# Fitting a minibinder to an OB-fold surface

How can a helical minibinder cover exposed aromatic rings while accommodating the charged side chains around them? That is the problem posed by this site on an OB-fold nucleic acid binding domain-containing protein from Alphaproteobacteria, where strands and loops present tyrosine, tryptophan and phenylalanine beside arginine and lysine.

Target sequence: MVTTPPTNAHEYTVSQLSRAVKSTVEDEFGHVRVRGEVGRLSRPASGHLYFDLKDDKSVLAAVAWKGVAARWRFQPEQGLEVIATGRLTTFAGQSRYQIIVEQVEPAGAGALMALLEERRRKLAAEGLFEAAHKQKLPFLPRVICFPCKKIIA

Starting binder, 89 residues: NNEDEDEFFILMFLDSLSPRERETMMGMFSEEAREKIEELLRLLASGDLSREEQERIFDLIGEIGNLLEIPFDRARELMRQRAREAAAQ

Predicted complex (target, then binder):
């Protein structure tokens, strides 16, 4: 339809535009993998995790809800390079976005070492390390193939 | 550093309040603000959040942000004080 507005641009109220942007962000970026360094990180007693995901130019606010973060095999720490998988969303009525993080993976050597140490600690606590001793462990040349019932020395 | 993260900071700040800090802060807010913050905290306390519950949290943060006049500098100072107190133990 053609009328006589000053431009061809569609007129929005502030709320209409915010909702349209929210829908667009959630539709286009509802499942993304984002590589960055963990910046400032907060772990309140609630168990929810709040942190910055950054590179040399940009910072993205990140939240992981306690039910999700509690299941992670690798916990992010400040300074580690990670890949966060999740969805972007916006706060209602505000012009900013953040990622709701569903999964986190190590992306650098420090983060990989943190993952391996956490797996070792968890297996020792659960007694699985002792069960592995009963199986006459084969020698493997690399440390990354641990959960397959083989242990590398 | 993102100076436009006010609603994200409000979420993190309110979620981080101890029971005593919460009681003190609630006395400073309107009844409407208190009711919304109480709903927010109930949602944050639940185990697994549904997509609808997550959306309600973000709606509440926006509504709370419109009702509160807490200077972000003061909220940041409280969080720094908590970090100092935790390190002293």

All structures and outcomes here are computed by a structural model and, though plausible, remain unconfirmed by experiment. Each mutant is made from the running best and compared with it. Mutated residues always belong to the binder, and the partners they touch belong to the target.

## Around the target's Tyr50 and Phe91

What does p.Glu5Val + p.Met12Ile + p.Leu44Ile do to the starting design? Glu5 grazes target Arg96, Met12 rests on Ser42 and Tyr50, and Leu44 lies against His48, with a backbone hydrogen bond to it. The mutant is expected to be a much weaker binder, and no reliable pose emerges. Isoleucine branches close to the backbone and may fit these helical sites poorly.

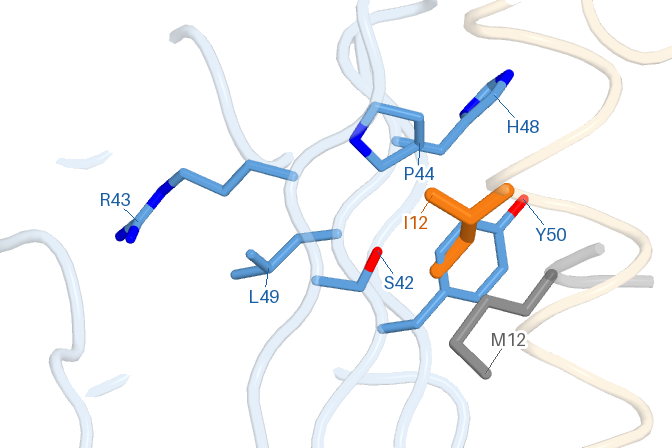
p.Met12Ile overlaid on the earlier pose near target Ser42 and Tyr50, with old side chains gray, new ones orange and target residues blue. Throughout, dashed lines are the polar contacts of just the one model drawn; the text counts only contacts that most of the models share.

How does p.Glu5Val + p.Glu7Pro + p.Gly62Ile fare? Besides the glancing contact of Glu5, Glu7 touches target Phe91 and hydrogen-bonds to Gln94, while Gly62 just reaches Ala92. A much stronger binder is expected, and it becomes the running best. Pro7 meets Phe91 and Arg96, Ile62 meets Phe91 and Gln94, and Val5 has no lasting partner. Binder Phe8 gains Arg96 and Gln98, although Met12 loses Ser42 and Glu55 loses its salt bridge to Arg87. Enclosing Phe91 in nonpolar side chains probably helps, but no single mutation can take the credit.

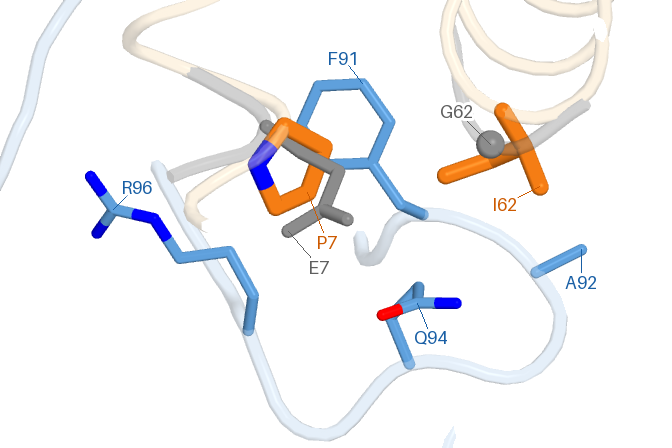
p.Glu7Pro and p.Gly62Ile with target Phe91, Ala92, Gln94 and Arg96.

What follows from p.Phe8Ile + p.Leu44Trp + p.Arg51Met? Phe8 sits among target Tyr50, Ala61, Ala62, Val63, Phe91, Arg96 and Gln98. Leu44 touches His48, and Arg51 lies against the similarly charged Arg87. This is expected to be a far weaker binder, with no dependable placement. Any relief of charge repulsion may be outweighed by losing the Phe8 ring or crowding His48.

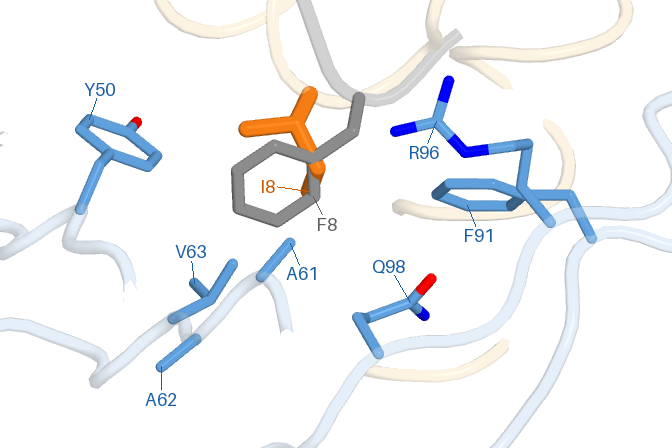
p.Phe8Ile amid target Tyr50, Val63, Phe91 and Gln98.

What about p.Phe8Leu + p.Leu11Val + p.Gly47Ala? Phe8 occupies that same pocket, Leu11 leans on target Tyr50, and Gly47 skims Lys66 and Gly67. Again a much weaker binder is predicted, and its position is uncertain. Leucine lacks the flat face of phenylalanine and valine has less reach than leucine, so Tyr50 may be left poorly covered.

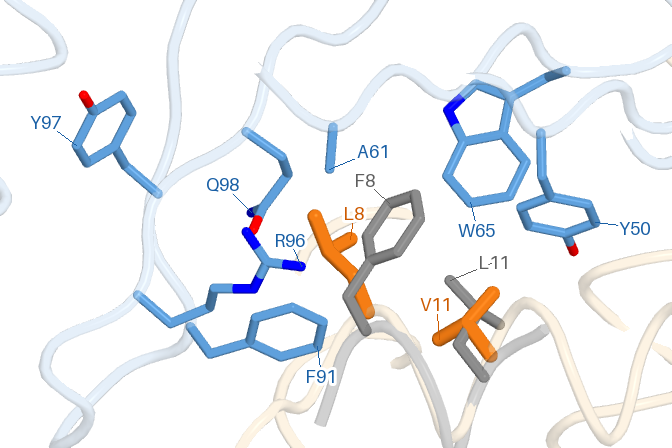
p.Phe8Leu and p.Leu11Val overlaid on the earlier pose, near target Tyr50 and Phe91.

## Helix 4 and the target's Trp65 and Arg87

How does the fourth helix respond to p.Gln54Leu + p.Ile57Met + p.Phe58Tyr? Gln54 hydrogen-bonds to target Trp65 and Arg87, Ile57 touches Trp65, and Phe58 contacts Trp65, Thr89, Phe91 and Ile100. The mutant is expected to bind far more weakly and finds no convincing pose. Leucine cannot make the side-chain hydrogen bonds of glutamine, and tyrosine may push a hydroxyl into largely nonpolar surroundings.

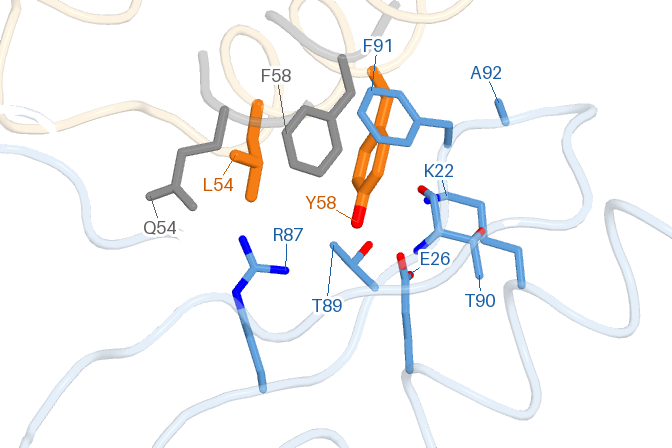
p.Phe58Tyr and p.Gln54Leu overlaid on the earlier pose, near target Arg87, Thr89 and Phe91.

What comes of p.Leu41Tyr + p.Phe58Leu + p.Met79Val? Leu41 has no steady partner, Phe58 spans the patch from target Trp65 to Phe91, and Met79 brushes Ser42. The result is expected to be a stronger binder and takes over as the running best. Leu58 keeps only Phe91, while Tyr41 and Val79 make no persistent contact. The contacts do not explain the gain, which could come from packing within the binder.

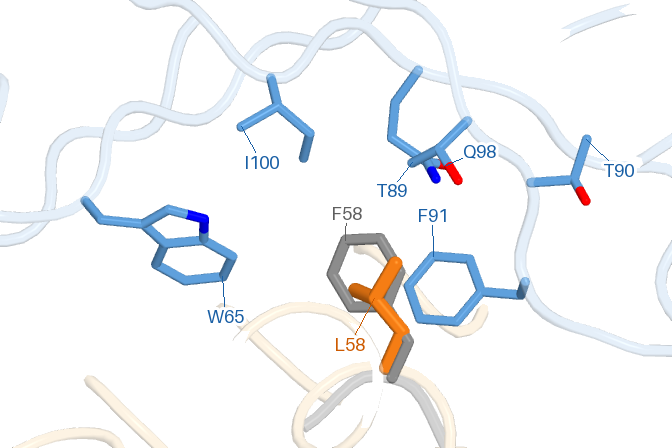
p.Phe58Leu with target Trp65, Thr89, Phe91 and Ile100.

Where does p.Leu11Ala + p.Arg51Ile + p.Glu55Asp lead? Leu11 touches target Tyr50, Arg51 touches Arg87, and Glu55 pairs with Lys22 near the similarly charged Glu26. The prediction is a much weaker binder. Ala11 still meets Tyr50, Ile51 hardly reaches Arg87, and Asp55 pairs with Arg87 while remaining near Glu26. Elsewhere, binder Asp6 loses its salt bridge to Arg96 and Phe8 loses Ala62. Thinner packing may outweigh the new contacts, which include Leu58 on Thr89.

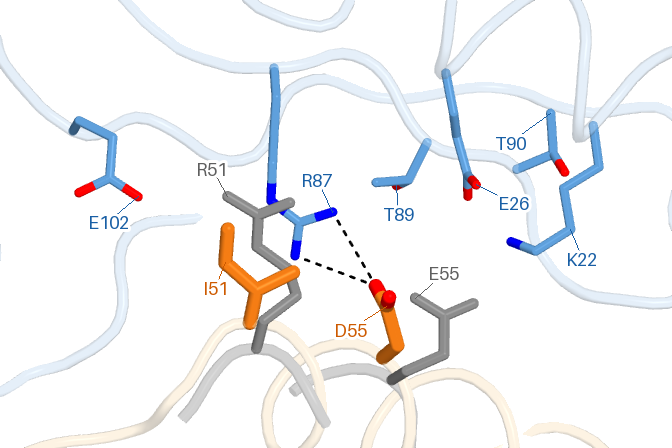
p.Glu55Asp and p.Arg51Ile near target Lys22, Glu26 and Arg87.

And p.Asp6Ser + p.Phe8Val + p.Leu11Ala? Asp6 forms a salt bridge with target Arg96, Phe8 fills its pocket, and Leu11 covers Tyr50. This should be a far weaker binder. The pose shifts: Ser6 and Ala11 only graze their partners, and Val8 holds Ala61, Val63 and Gln98 but neither aromatic ring. Losing both charge and bulk probably loosens the first helix.

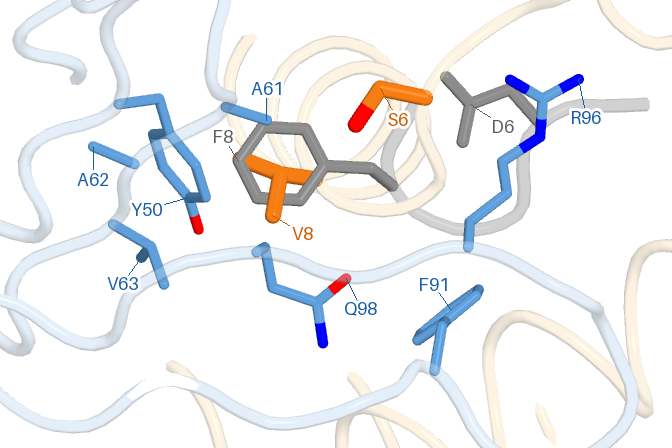
p.Phe8Val and p.Asp6Ser near target Tyr50, Val63, Phe91 and Arg96.

What is the effect of p.Asp4Gly + p.Ile37Ala + p.Glu55Asp? Asp4 and Ile37 have no steady partners, and Glu55 sits between attraction to target Lys22 and repulsion from Glu26. Expected to be a stronger binder, this mutant becomes the running best. Gly4 and Ala37 stay off the target, while Asp55 bridges to Arg87 and avoids Glu26. That pairing may help, though Asp55 also appeared in a mutant that fared badly, and the other mutations could act indirectly.

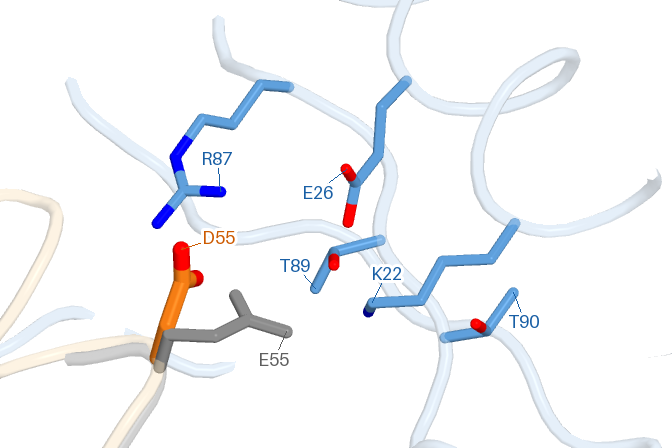
p.Glu55Asp with target Lys22, Glu26 and Arg87.

## The flanks, from the target's His48 to Arg96

How does p.Asp15Thr + p.Leu44Tyr + p.Gln54Ile compare? Asp15 hydrogen-bonds to target Ser46 and Tyr50, Leu44 lies on His48, and Gln54 bonds to Trp65 and Arg87. A far weaker binder is expected, with no settled pose. Isoleucine removes the polar group at 54 and threonine is a poor stand-in for a carboxylate, so both polar anchors may fail together.

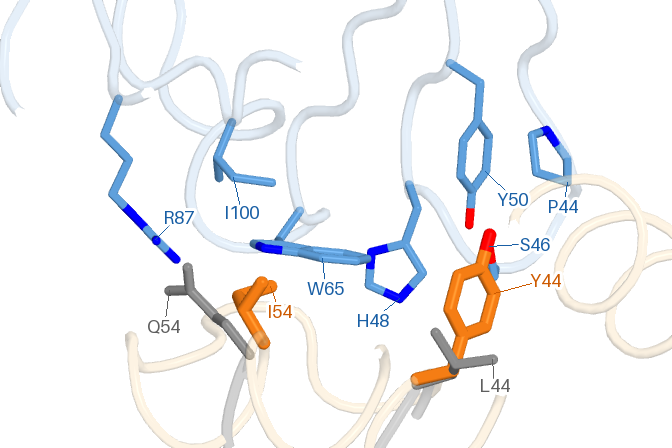
p.Gln54Ile and p.Leu44Tyr overlaid on the earlier pose, near target His48, Trp65 and Arg87.

What happens with p.Pro7Phe + p.Ser16Gln + p.Ile57Thr? Pro7 nestles against target Phe91 and Arg96, Ser16 skirts Ser42 and Pro44, and Ile57 touches Trp65. Predicted binding falls sharply, and the mutant cannot be placed reliably. Phenylalanine may be too large for the space proline fills, while threonine offers Trp65 less nonpolar surface.

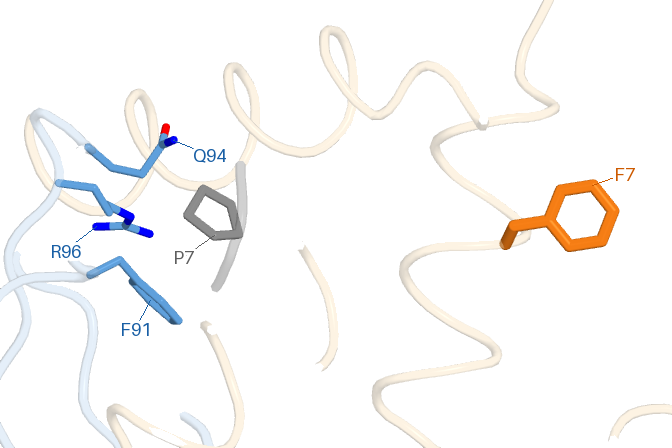
p.Pro7Phe overlaid on the earlier pose beside target Phe91, Gln94 and Arg96.

What does p.Phe8Gly + p.Asp15Glu + p.Ala45Leu bring? Phe8 lies between target Tyr50 and Phe91, Asp15 bonds to Ser46 and Tyr50, and the backbone of Ala45 bonds to Lys66. The model expects a much weaker binder and gives no trustworthy pose. Glycine would empty the pocket and tends to destabilize helices, making it a natural suspect.

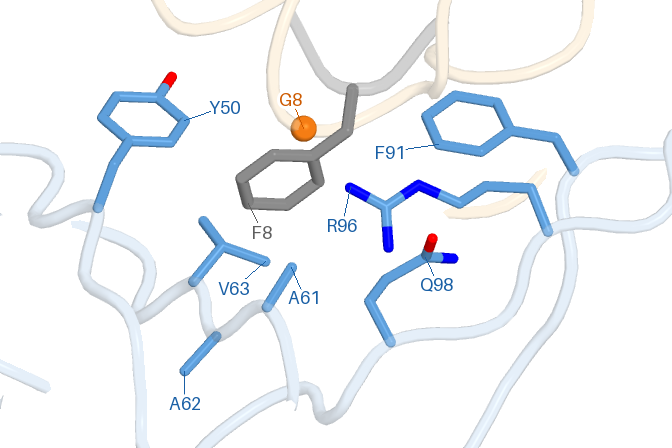
p.Phe8Gly overlaid on the earlier pose, among target Tyr50, Val63 and Phe91.

How about p.Asp6Glu + p.Met12Phe + p.Leu44Tyr? Asp6 pairs with target Arg96, Met12 touches Tyr50, and Leu44 touches His48. This too is expected to be a far weaker binder, without a clear docking position. The charge at 6 is preserved, so crowding by the new rings seems the likelier cause.

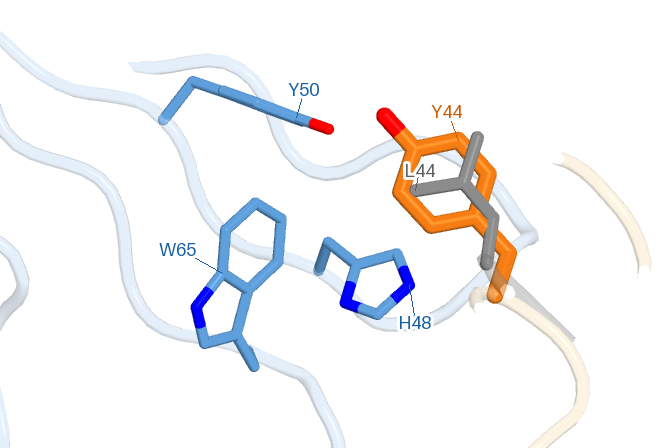
p.Leu44Tyr overlaid on the earlier pose near target His48, Tyr50 and Trp65.

## Across the target's aromatic face

What results from p.Leu11Met + p.Gln54Asn + p.Ile61Val? Leu11 contacts target Tyr50, Gln54 links Trp65 and Arg87, and Ile61 contacts Phe91. The mutant is expected to be a weaker binder. Met11 extends to Trp65 and Phe91 as well as Tyr50, Val61 keeps Phe91, and binder Leu44 gains Trp65. Asn54 still bonds to Trp65 but loses Arg87, suggesting that added packing does not repay the reach of glutamine.

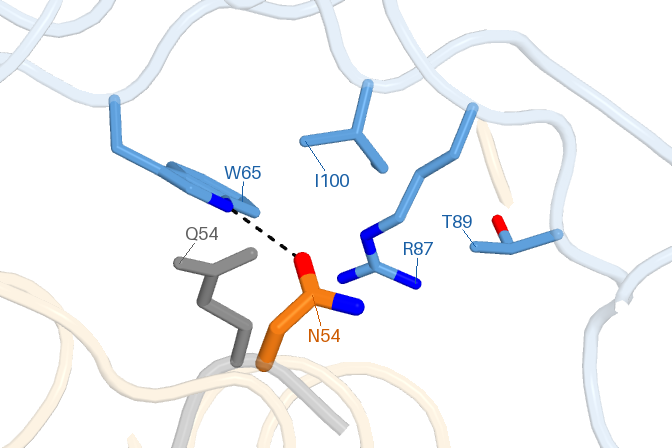
p.Gln54Asn with target Trp65 and Arg87.

How does p.Leu11Met + p.Asp15Asn + p.Leu58Ile turn out? Leu11 and Asp15 share target Tyr50, Asp15 also bonds to Ser46, and Leu58 touches Phe91. A much weaker binder is the expectation, with its pose unresolved. Met11 allowed docking in the previous mutant, so suspicion falls on the lost charge at 15 or the altered branching at 58.

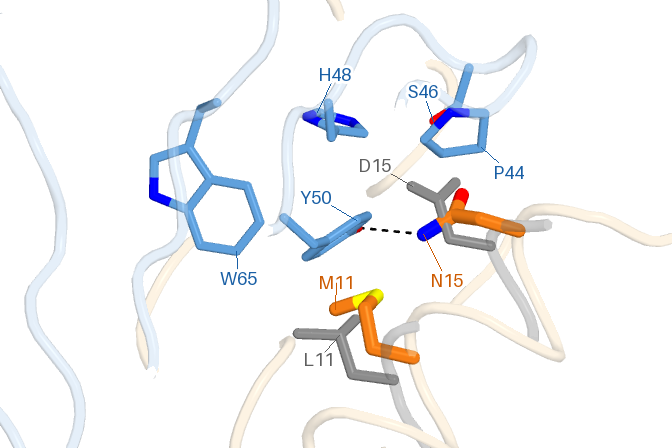
p.Asp15Asn and p.Leu11Met near target Ser46, Tyr50 and Trp65.

What changes with p.Pro7Ser + p.Asp15Glu + p.Ser46Ala? Pro7 touches target Phe91 and Arg96, Asp15 holds the target's Ser46 and Tyr50, and the binder's own Ser46 grazes Lys66. The mutant is expected to be a far weaker binder. Glu15 keeps its hydrogen bonds and adds Pro44, and Ala46 still grazes Lys66. However, Ser7 loses Arg96, Phe8 loses Ala62 and Gln98, and Ile62 trades Gln94 for Ala92. Looser packing around position 8 may outweigh a new salt bridge from binder Asp48 to target Arg71.

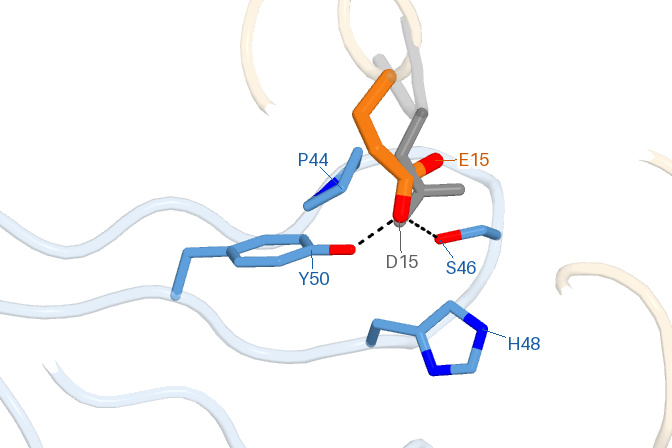
p.Asp15Glu with target Pro44, Ser46 and Tyr50.

What does p.Gln54Leu + p.Ile57Ser + p.Leu58Phe yield? Gln54 and Ile57 both meet target Trp65, Gln54 also bonds to Arg87, and Leu58 meets Phe91. Binding is predicted to be much weaker, and no firm pose appears. Earlier designs docked with Phe58, so stripping Trp65 of a hydrogen bond and nonpolar cover is the more plausible cause.

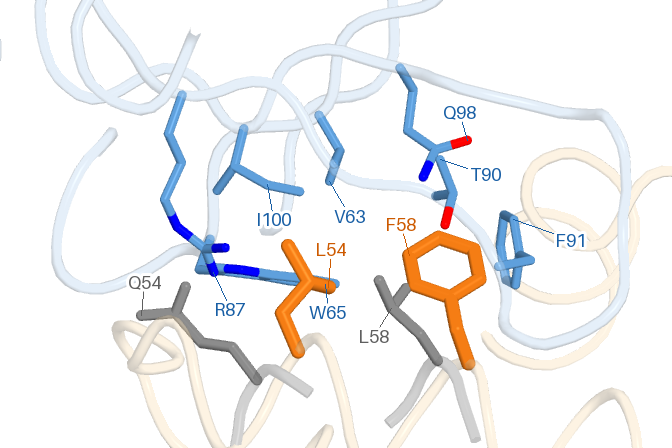
p.Gln54Leu and p.Leu58Phe overlaid on the earlier pose, near target Trp65, Arg87 and Phe91.

What is the outcome of p.Phe8Glu + p.Leu49Ser + p.Leu58Ala? Phe8 fills its pocket, Leu49 rests on target Trp65, and Leu58 rests on Phe91. A far weaker binder is expected, with no credible placement. Burying a carboxylate is costly, and the smaller side chains would probably leave both rings exposed.

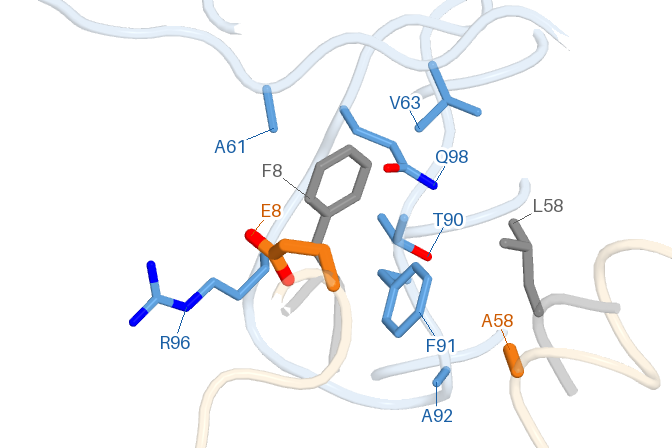
p.Phe8Glu and p.Leu58Ala near target Val63, Phe91 and Arg96.

## The whole interface

The overall best carries p.Asp4Gly + p.Glu5Val + p.Glu7Pro + p.Ile37Ala + p.Leu41Tyr + p.Glu55Asp + p.Phe58Leu + p.Gly62Ile + p.Met79Val. It has a confidently modelled interface and is expected to be a much stronger binder than the starting design.

Final sequence: NNEGVDPFFILMFLDSLSPRERETMMGMFSEEAREKAEELYRLLASGDLSREEQDRILDLIIEIGNLLEIPFDRARELVRQRAREAAAQ

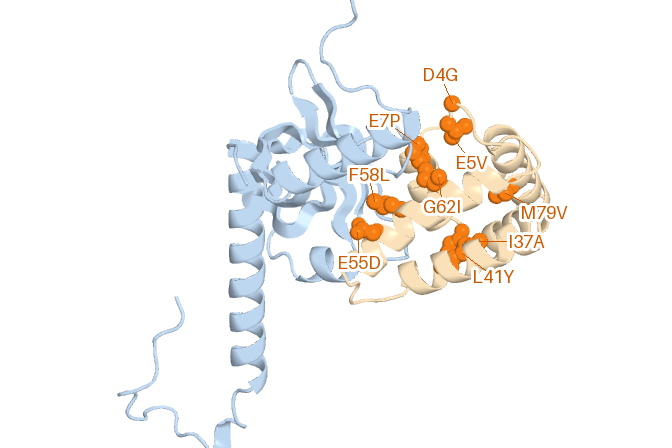
The final complex, with the target pale blue, the binder pale orange and side chains that differ from the start as orange spheres.

So what does this target want? Because mutations came in groups, each preference is an inference. The predictions favor nonpolar cover for its aromatic rings, centered on binder Phe8 between target Tyr50 and Phe91. Compact Pro7 and aliphatic Leu58, Ile61 and Ile62 surround Phe91. Leu11 and Met12 cover Tyr50, Leu49 and Ile57 cover Trp65, and Leu44 fits against His48.

Around that core, the predictions favor polar groups of the right length: binder Asp6 for target Arg96, Asp15 for Ser46 and Tyr50, Gln54 for Trp65 and Arg87, and Asp55 for Arg87. They argue against smaller or charged residues at 8, aromatic bulk at 44, nonpolar residues at 54, and small side chains at 11 or 57. Extra contacts alone are no guarantee of stronger predicted binding.